# Reading a Beta-Sheet Interface: A Minibinder on a DUF4262 Domain

The surface covered here is mostly greasy, with a few charges at its margins. Its floor is made of target strands that present small and hydrophobic side chains. Around that floor run loops rich in proline, whose flat, rigid rings offer good surfaces for packing. Acidic and basic residues are scattered around the edges, so a binder must fill the greasy parts while matching charge at the rim.

The target is a DUF4262 domain-containing protein, and the binder is a minibinder of 92 residues that meets it mainly through five beta strands. The effects described here are what a structure prediction model leads us to expect, and real binding may differ.

Target sequence: MTVTEALRKIKEVLQNDDELIDYCLQRYGRRHRVYLGLDLNAPPEAADYPLIAIGYRSSYAERNLRRFVSSTVTLFVGITYEGQEEDEHGNREYTGVAELEDFATLVRNRVCQIEDLPIEVLGFEPDFPAPYPVWTGRIEISLKSVEQRR

Starting design: YRRLRRRFRRIIRRLVRRVSRARGNDIRIYFRIVFRLGDLLIFMYSVYFRGRWYGFTFYYSIDSDEAKAVVFYQDDDGNYEWEKHDVDLDDE

A model of the two together, with the target as the first chain:
Amino acid sequence: MTVTEALRKIKEVLQNDDELIDYCLQRYGRRHRVYLGLDLNAPPEAADYPLIAIGYRSSYAERNLRRFVSSTVTLFVGITYEGQEEDEHGNREYTGVAELEDFATLVRNRVCQIEDLPIEVLGFEPDFPAPYPVWTGRIEISLKSVEQRR
Amino acid sequence: YRRLRRRFRRIIRRLVRRVSRARGNDIRIYFRIVFRLGDLLIFMYSVYFRGRWYGFTFYYSIDSDEAKAVVFYQDDDGNYEWEKHDVDLDDE
């Protein structure tokens, strides 16, 4: 399986995952979108969230595996969430950070369960707080694939 | 990355005045992150100008050396605005 085939598999699994679909319909009133890469001429807008955008970052040949490569892949995840609460002391609480974490956890868990695709989750990095109500982060994964030849 | 980061900072100074329809030089620009997504580099900034916060995201194509910006903000009525803008990288 090449890197491109692996990325398409990840896209297919995430976009058709019933748990993610049900979660997004219940929490955000719409299905999530899963993109393989992003189109410079149609950058994401509000209607594209909840968003998962997939892109590989780099590929390295495995030292001890002749035709295998290890690729670092980014899953850019994002939501819009307008939740704002006050605690008992009048201090504001913006729960969008927690909502992003919950969404990212579901995505990460599903990716880890893809059969026949050896994936290692390297971590999740939420971005610095964005202007309310947009919340974004990145799931970094490593996957092994067959070197692409001409 | 550092050259593009500085270039986009200069573009923000022009673009936020146009988006806000306001004048002034007190523009606070906070670089948040750059990361790669496929053939794109994505630069994100937080910008404060004339009492409002803006989210600036630049999508830069490594292959074509082209960029687009998306500017996000909440207006005074609480409506969320998303504006797409062409970026002229030759404007150095």

In the starting design, L37 on the binder's strand 1 reaches the strand floor, touching the target's L38, A53, I54, G55, T74 and F76. On strand 3, Y59 covers the target's L38, P43 and P44. On strand 5, W82 lies against E45, A46, Y49 and V134, while F72 on strand 4 meets the stretch from P131 to V134.

Each design below is compared with the template, meaning the best design so far. A substitution joins the template only when the design carrying it is predicted to be better.

## W82K

W82 sits on strand 5 of the binder, where its large aromatic side chain rests on the target's E45, A46, Y49 and V134. This substitution puts a long, flexible, positively charged lysine there.

The modeled complex suggests that W82K, versus the template, loosens binding to the target. The template stays as it was. The model does not place the new side chain reliably, so there are no new contacts to interpret. A likely reason is that lysine lacks the broad aromatic surface that tryptophan offers A46, Y49 and V134, and that its possible attraction to E45 does not make up for this.

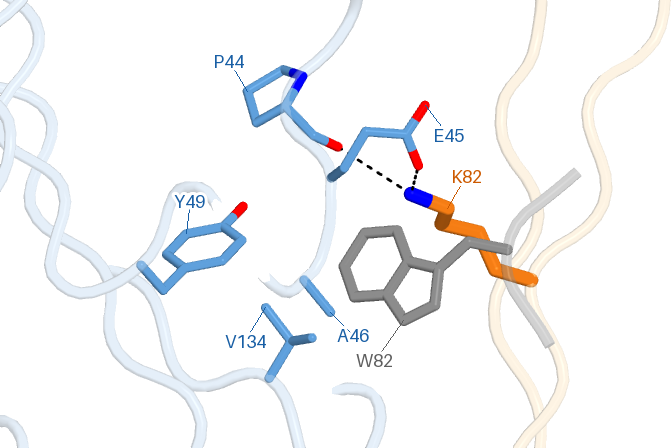
Close-up of W82K, with the old side chain in gray, the new one in orange and the target's P44, E45, A46, Y49 and V134 in blue. In every panel, a dashed line is a polar contact in that particular model; the discussion ignores those that don't recur across predictions.

## Y59I

Y59, on strand 3, lies against the target's L38 and the neighboring prolines P43 and P44. Isoleucine is also hydrophobic, but it is smaller and has no ring.

Once Y59I is introduced, the binder is predicted to become a weaker binder. The substitution is not kept. Here too the new side chain has no dependable placement, so the contacts cannot explain the result directly. The inference is that greasiness alone is not enough: an aromatic ring stacks well on proline, and a branched aliphatic side chain replaces it poorly.

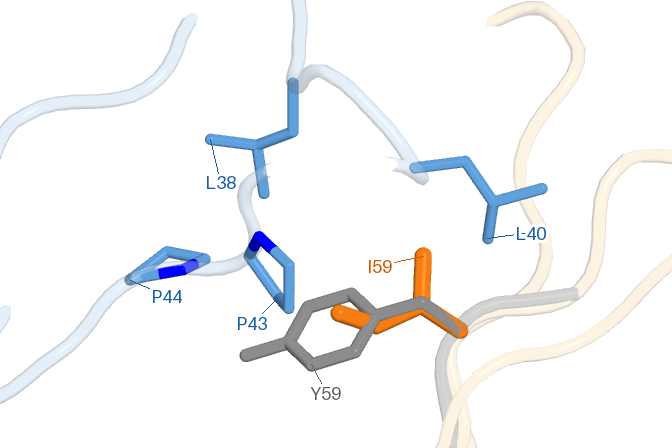
Close-up of Y59I beside the target's L38, L40, P43 and P44.

## M44R

M44 is on strand 2, where it touches the target's F76. The substitution exchanges a flexible hydrophobic side chain for a longer one with a positive charge.

If the binder takes on M44R, its engagement with the target will likely be enhanced. The substitution enters the template. In the model, R44 leaves F76, lies against the target's P131 and forms a hydrogen bond with T136. A probable reason is that arginine can satisfy a polar partner here while its long chain still packs against a proline.

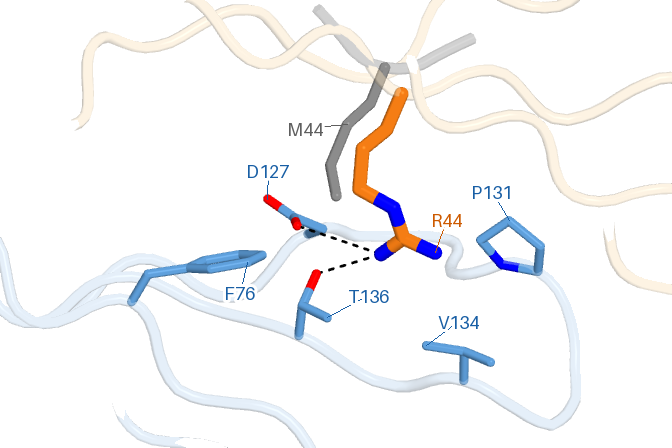
Close-up of M44R, with the target's F76, D127, P131, V134 and T136.

## A67S

A67, on strand 4, lies at the edge of the interface and makes only marginal contact with the target's L40. Serine is nearly the same size but adds a hydroxyl group.

The modeled complex suggests that A67S, versus the template, does not change binding to the target. The template keeps its alanine. S67 has the same faint contact with L40 that A67 had. So small a change at so slight a contact would be expected to matter little.

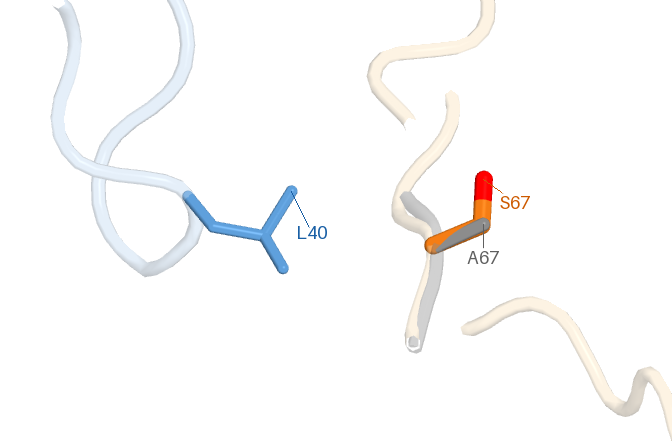
Close-up of A67S near the target's L40.

## R32Y with E66R

This design carries two substitutions. R32, on strand 1, rests on the target's P129, and R32Y replaces it with an aromatic residue. E66, on strand 4, grazes the target's L40, and E66R reverses its charge.

Once R32Y and E66R are introduced together, the binder is predicted to become neither a tighter nor a weaker binder. Neither is carried forward. Y32 spreads over P129, A130 and P131 and forms a hydrogen bond to the backbone of P129, while R66 makes only glancing contact with L40 and N41. The richer contacts at position 32 bring no predicted gain, and the contacts do not show why. Because the two changes came together, one may also be masking the other.

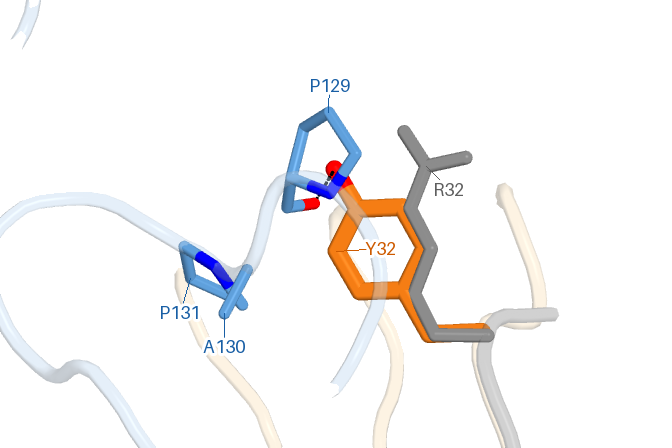
Close-up of R32Y at the target's P129, A130 and P131.

## G55W

The binder's G55, on strand 3, has no side chain and only skims the target's P131. Tryptophan is the largest possible replacement.

If the binder takes on G55W, its engagement with the target will likely be preserved, at about the template's level. The glycine therefore stays for now. W55 does cover the target's P129, A130 and P131, and F72 picks up Y132. In exchange, R44 lets go of P131, F72 of V134, and Y80 of E82. A fair inference is that the new aromatic packing is offset by what its neighbors give up.

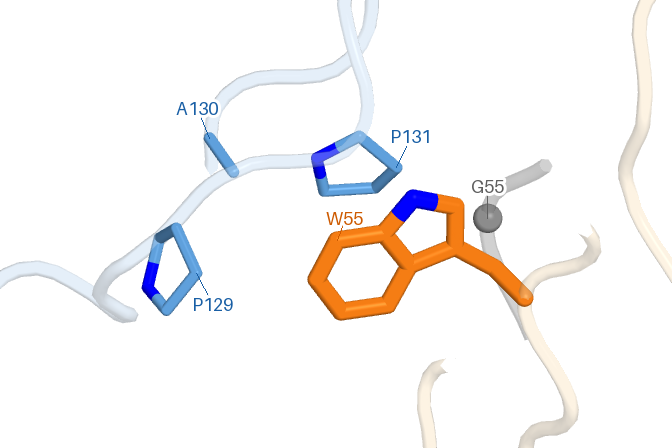
Close-up of G55W at the target's P129, A130 and P131.

## L37A

L37, on strand 1, is in the middle of the greasy floor, touching the target's L38, A53, G55, T74 and F76. Alanine keeps the hydrophobic character but removes most of the side chain.

The modeled complex suggests that L37A, versus the template, greatly loosens binding to the target. Leucine stays in the template. The model gives no trustworthy position for A37, so its contacts cannot be read. The size of the predicted loss fits a simple inference: alanine is too small to fill the space that leucine occupies.

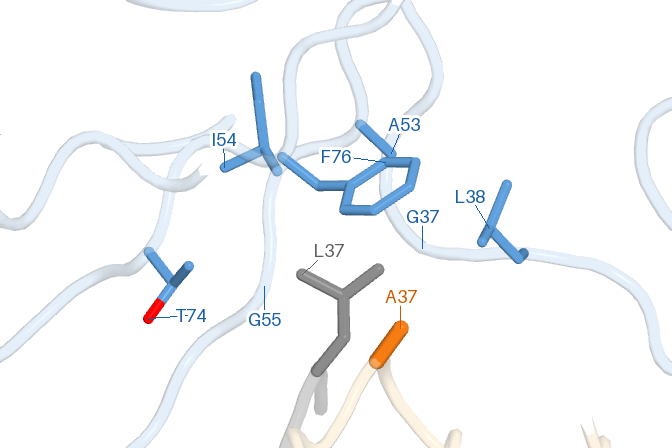
Close-up of L37A, with the target's G37, L38, A53, I54, G55, T74 and F76.

## W82Y

This design returns to position 82 on strand 5. In the current template, W82 touches the target's E45, A46, Y49, T80 and V134. Unlike lysine, tyrosine keeps an aromatic ring, though a smaller one.

Once W82Y is introduced, the binder is predicted to become a weaker binder. The tryptophan is retained. Y82 still reaches A46 and V134 but loses E45, Y49 and T80, and a new hydrogen bond between the binder's Y80 and the target's Y132 does not compensate. Size, as well as aromaticity, seems to count here.

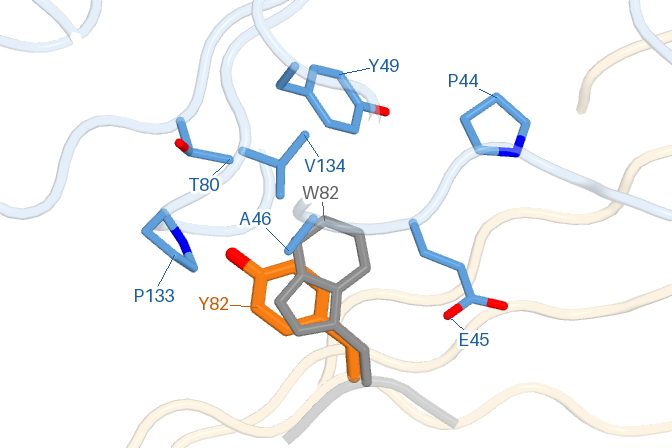
Close-up of W82Y, with the target's P44, E45, A46, Y49, T80, P133 and V134.

## R36Q

R36, on strand 1, sits close to the target's R57, placing two positive charges near each other. Glutamine is polar but neutral.

If the binder takes on R36Q, its engagement with the target will likely be enhanced. Q36 joins R44 in the template. The new side chain lies against R57 and forms a hydrogen bond with it. The likely reason is that a repulsion between like charges gives way to a favorable polar contact.

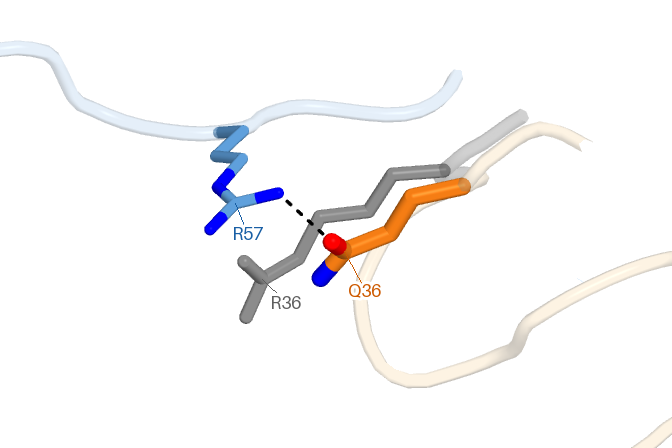
Close-up of R36Q beside the target's R57.

## G55W with V70M

G55W appears again, now on a template that contains Q36 and together with a second substitution. The binder's G55 still only skims the target's P131. V70, on strand 4, rests on P43, and V70M gives it a longer, more flexible hydrophobic side chain.

The modeled complex suggests that G55W and V70M, versus the template, tighten binding to the target. Both are carried forward. W55 covers P129, A130 and P131, while M70 stays on P43. Some contacts disappear: I33 with D127, R44 with P131, and W82 with T80. Added hydrophobic surface is a plausible reason, but the gain belongs to the pair, since G55W alone made no predicted difference on an earlier template and V70M has not been seen alone.

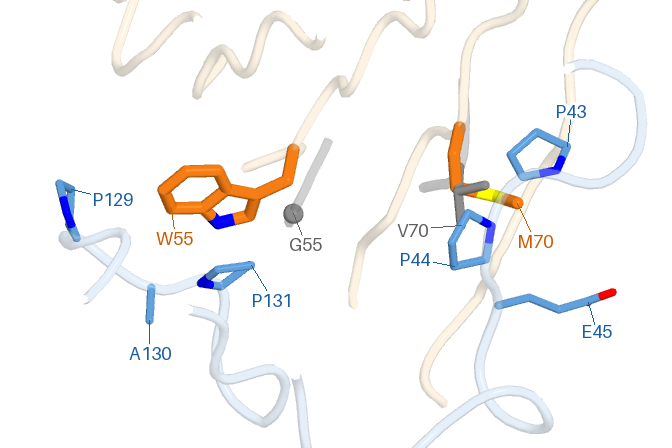
Close-up of V70M and G55W, with the target's P43, P44, E45, P129, A130 and P131.

## F72D

F72, on strand 4, lies against the target's P131, P133 and V134. Aspartate is short and negatively charged.

Once F72D is introduced, the binder is predicted to become a far weaker binder. Phenylalanine stays. D72 hardly reaches P131, and the contacts with P133 and V134 are gone. Other parts of the interface gain: L37 touches A53, R44 forms a salt bridge with D127, and K84 forms one with E45. These do not rescue the design, probably because a short, charged side chain is poorly suited to a greasy patch of proline and valine.

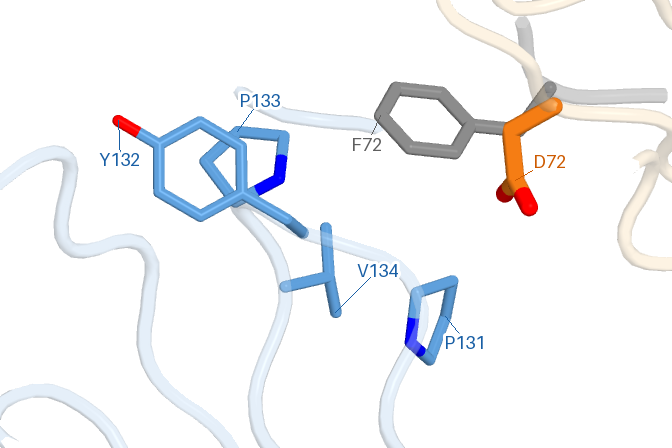
Close-up of F72D, with the target's P131, Y132, P133 and V134.

## F72Q

The same phenylalanine, with the same contacts to P131, P133 and V134, is now replaced by glutamine. This side chain is polar like aspartate, but longer and uncharged.

If the binder takes on F72Q, its engagement with the target will likely be enhanced. Q72 enters the template. It keeps only the contact with P131, so its own contacts do not explain the gain. Nearby, however, I33 regains D127, and R44 touches A130 and forms a hydrogen bond to the backbone of P129. One possible reading is that a neutral polar side chain is tolerated here and the neighboring contacts improve around it.

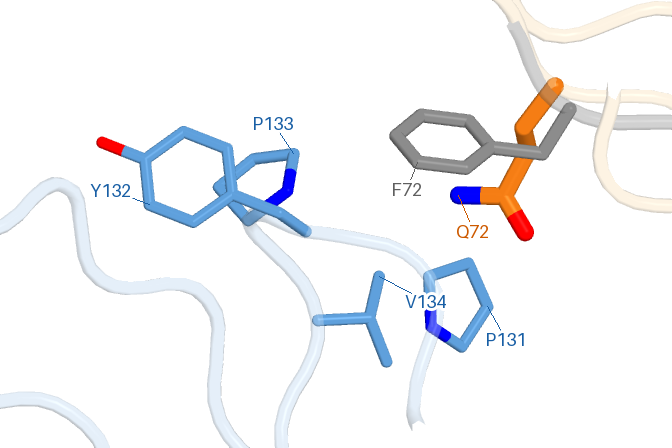
Close-up of F72Q, with the target's P131, Y132, P133 and V134.

## W55S with Q72Y

Two neighboring regions change at once. W55, on strand 3, covers the target's P129, A130 and P131, and W55S shrinks it to a small polar residue. Q72, on strand 4, touches P131, and Q72Y restores an aromatic ring there.

The modeled complex suggests that W55S and Q72Y, versus the template, greatly loosen binding to the target. Neither is kept. S55 holds on to P131 alone, while Y72 moves to P133 and V134. K84 gains a hydrogen bond to the backbone of N41, but F35 loses D127, and R44 loses its hydrogen bonds to the backbones of D127 and P129. The lost contacts fit the large predicted drop, though the shares of the two substitutions cannot be separated.

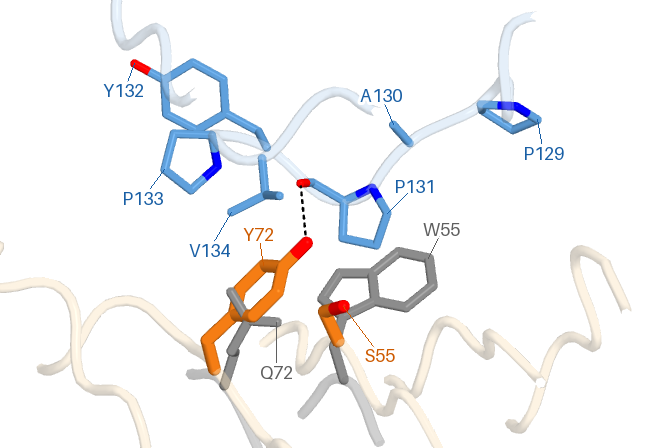
Close-up of W55S and Q72Y, with the target's P129, A130, P131, Y132, P133 and V134.

## L40F with M70V

The binder's L40, on strand 2, rests on the target's L38, and L40F enlarges it to an aromatic residue. M70, on strand 4, touches P43 and E45, and M70V returns it to the shorter valine.

Once L40F and M70V are introduced together, the binder is predicted to become a weaker binder. The template is unchanged. F40 reaches the target's L38 and L40, but V70 keeps only P43. R44 loses A130 and its hydrogen bond to the backbone of P129, and W82 loses T80. The extra ring evidently does not offset these losses, and the pair leaves open which substitution matters more.

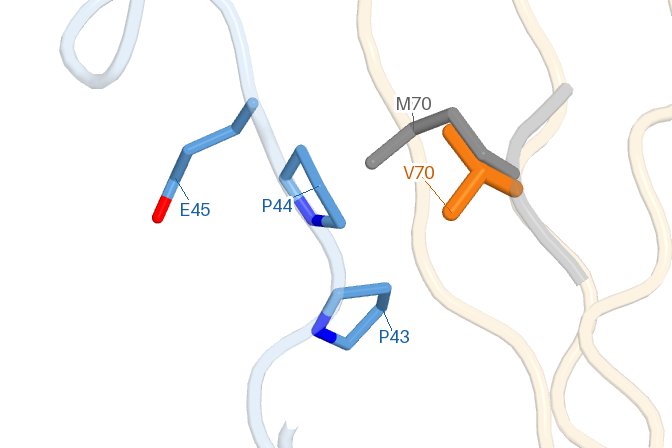
Close-up of M70V, with the target's P43, P44 and E45.

## D63Y

D63 lies in a loop of the binder, where its negative charge forms a salt bridge with the target's R57. Tyrosine is larger and aromatic, but neutral.

If the binder takes on D63Y, its engagement with the target will likely be impaired. Aspartate remains. Y63 finds no lasting contact on the target, I33 and F35 both lose D127, and R44 loses its hydrogen bond to the backbone of P129. The most direct inference is that the acid opposite R57 is worth keeping.

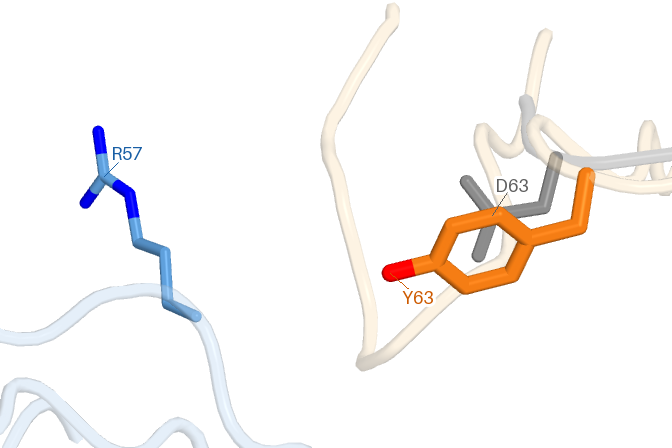
Close-up of D63Y near the target's R57.

## L37H with K84L

Position 37 on strand 1 changes again, this time alongside position 84 on strand 5. L37 touches the target's L38, G55, T74 and F76, and L37H makes it polar. K84 lies on P43 and E45 and forms a salt bridge with E45, while K84L removes its charge.

The modeled complex suggests that L37H and K84L, versus the template, greatly loosen binding to the target. Neither is adopted. H37 still touches L38, A53, I54, G55 and F76, and it forms a hydrogen bond to the backbone of the target's G55. L84 keeps P43 but loses E45. I33 also loses D127, and R44 its backbone hydrogen bonds to D127 and P129. A polar ring on the greasy floor and a missing salt bridge could both contribute, but the pair does not tell them apart.

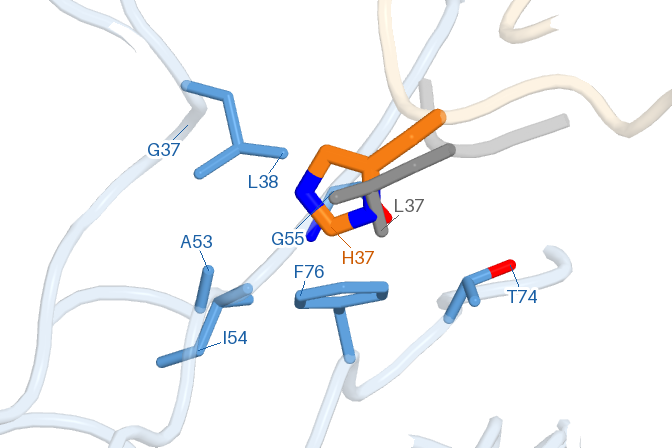
Close-up of L37H, with the target's G37, L38, A53, I54, G55, T74 and F76.

## The best design

The best design overall is the template that came out of F72Q. It differs from the starting design by R36Q, M44R, G55W, V70M and F72Q, and it is predicted to bind far better than that start.

Final design: YRRLRRRFRRIIRRLVRRVSRARGNDIRIYFRIVFQLGDLLIFRYSVYFRGRWYWFTFYYSIDSDEAKAMVQYQDDDGNYEWEKHDVDLDDE

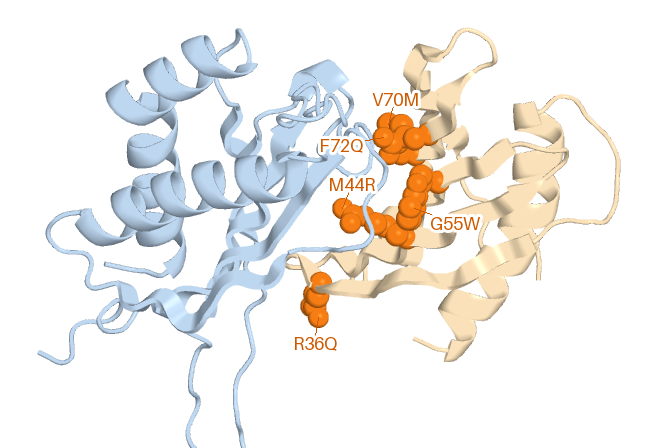
The whole complex, with the target in pale blue, the binder in pale orange and the side chains that differ from the starting design as orange spheres.

## What this target wants from a binder

The predictions favor a greasy core with matched charges around it. At position 37, leucine suits the floor formed by the target's L38, G55, T74 and F76. Alanine is predicted to be far worse, and histidine fared just as poorly, though only alongside K84L. Position 82 favors a full tryptophan over tyrosine or lysine, and position 59 favors tyrosine over isoleucine against L38, P43 and P44.

Polar side chains help where they find partners. Arginine at 44 is favored over methionine and, in the best design, bonds with T136 and with the backbones of D127 and P129. Near the target's R57, the predictions favor neutral glutamine over arginine at 36 and an acid at 63. Lysine at 84 pairs with E45, but its value was never tested alone.

Position 72 is subtler: glutamine is favored over phenylalanine, and aspartate is strongly disfavored. Tryptophan at 55 and methionine at 70 look useful together, but their separate contributions remain uncertain. Serine at 67 made no predicted difference.

What to avoid, then, is a side chain too small for the floor, a positive charge facing R57, a negative charge at position 72, and the loss of aromatic surface at 59 or 82.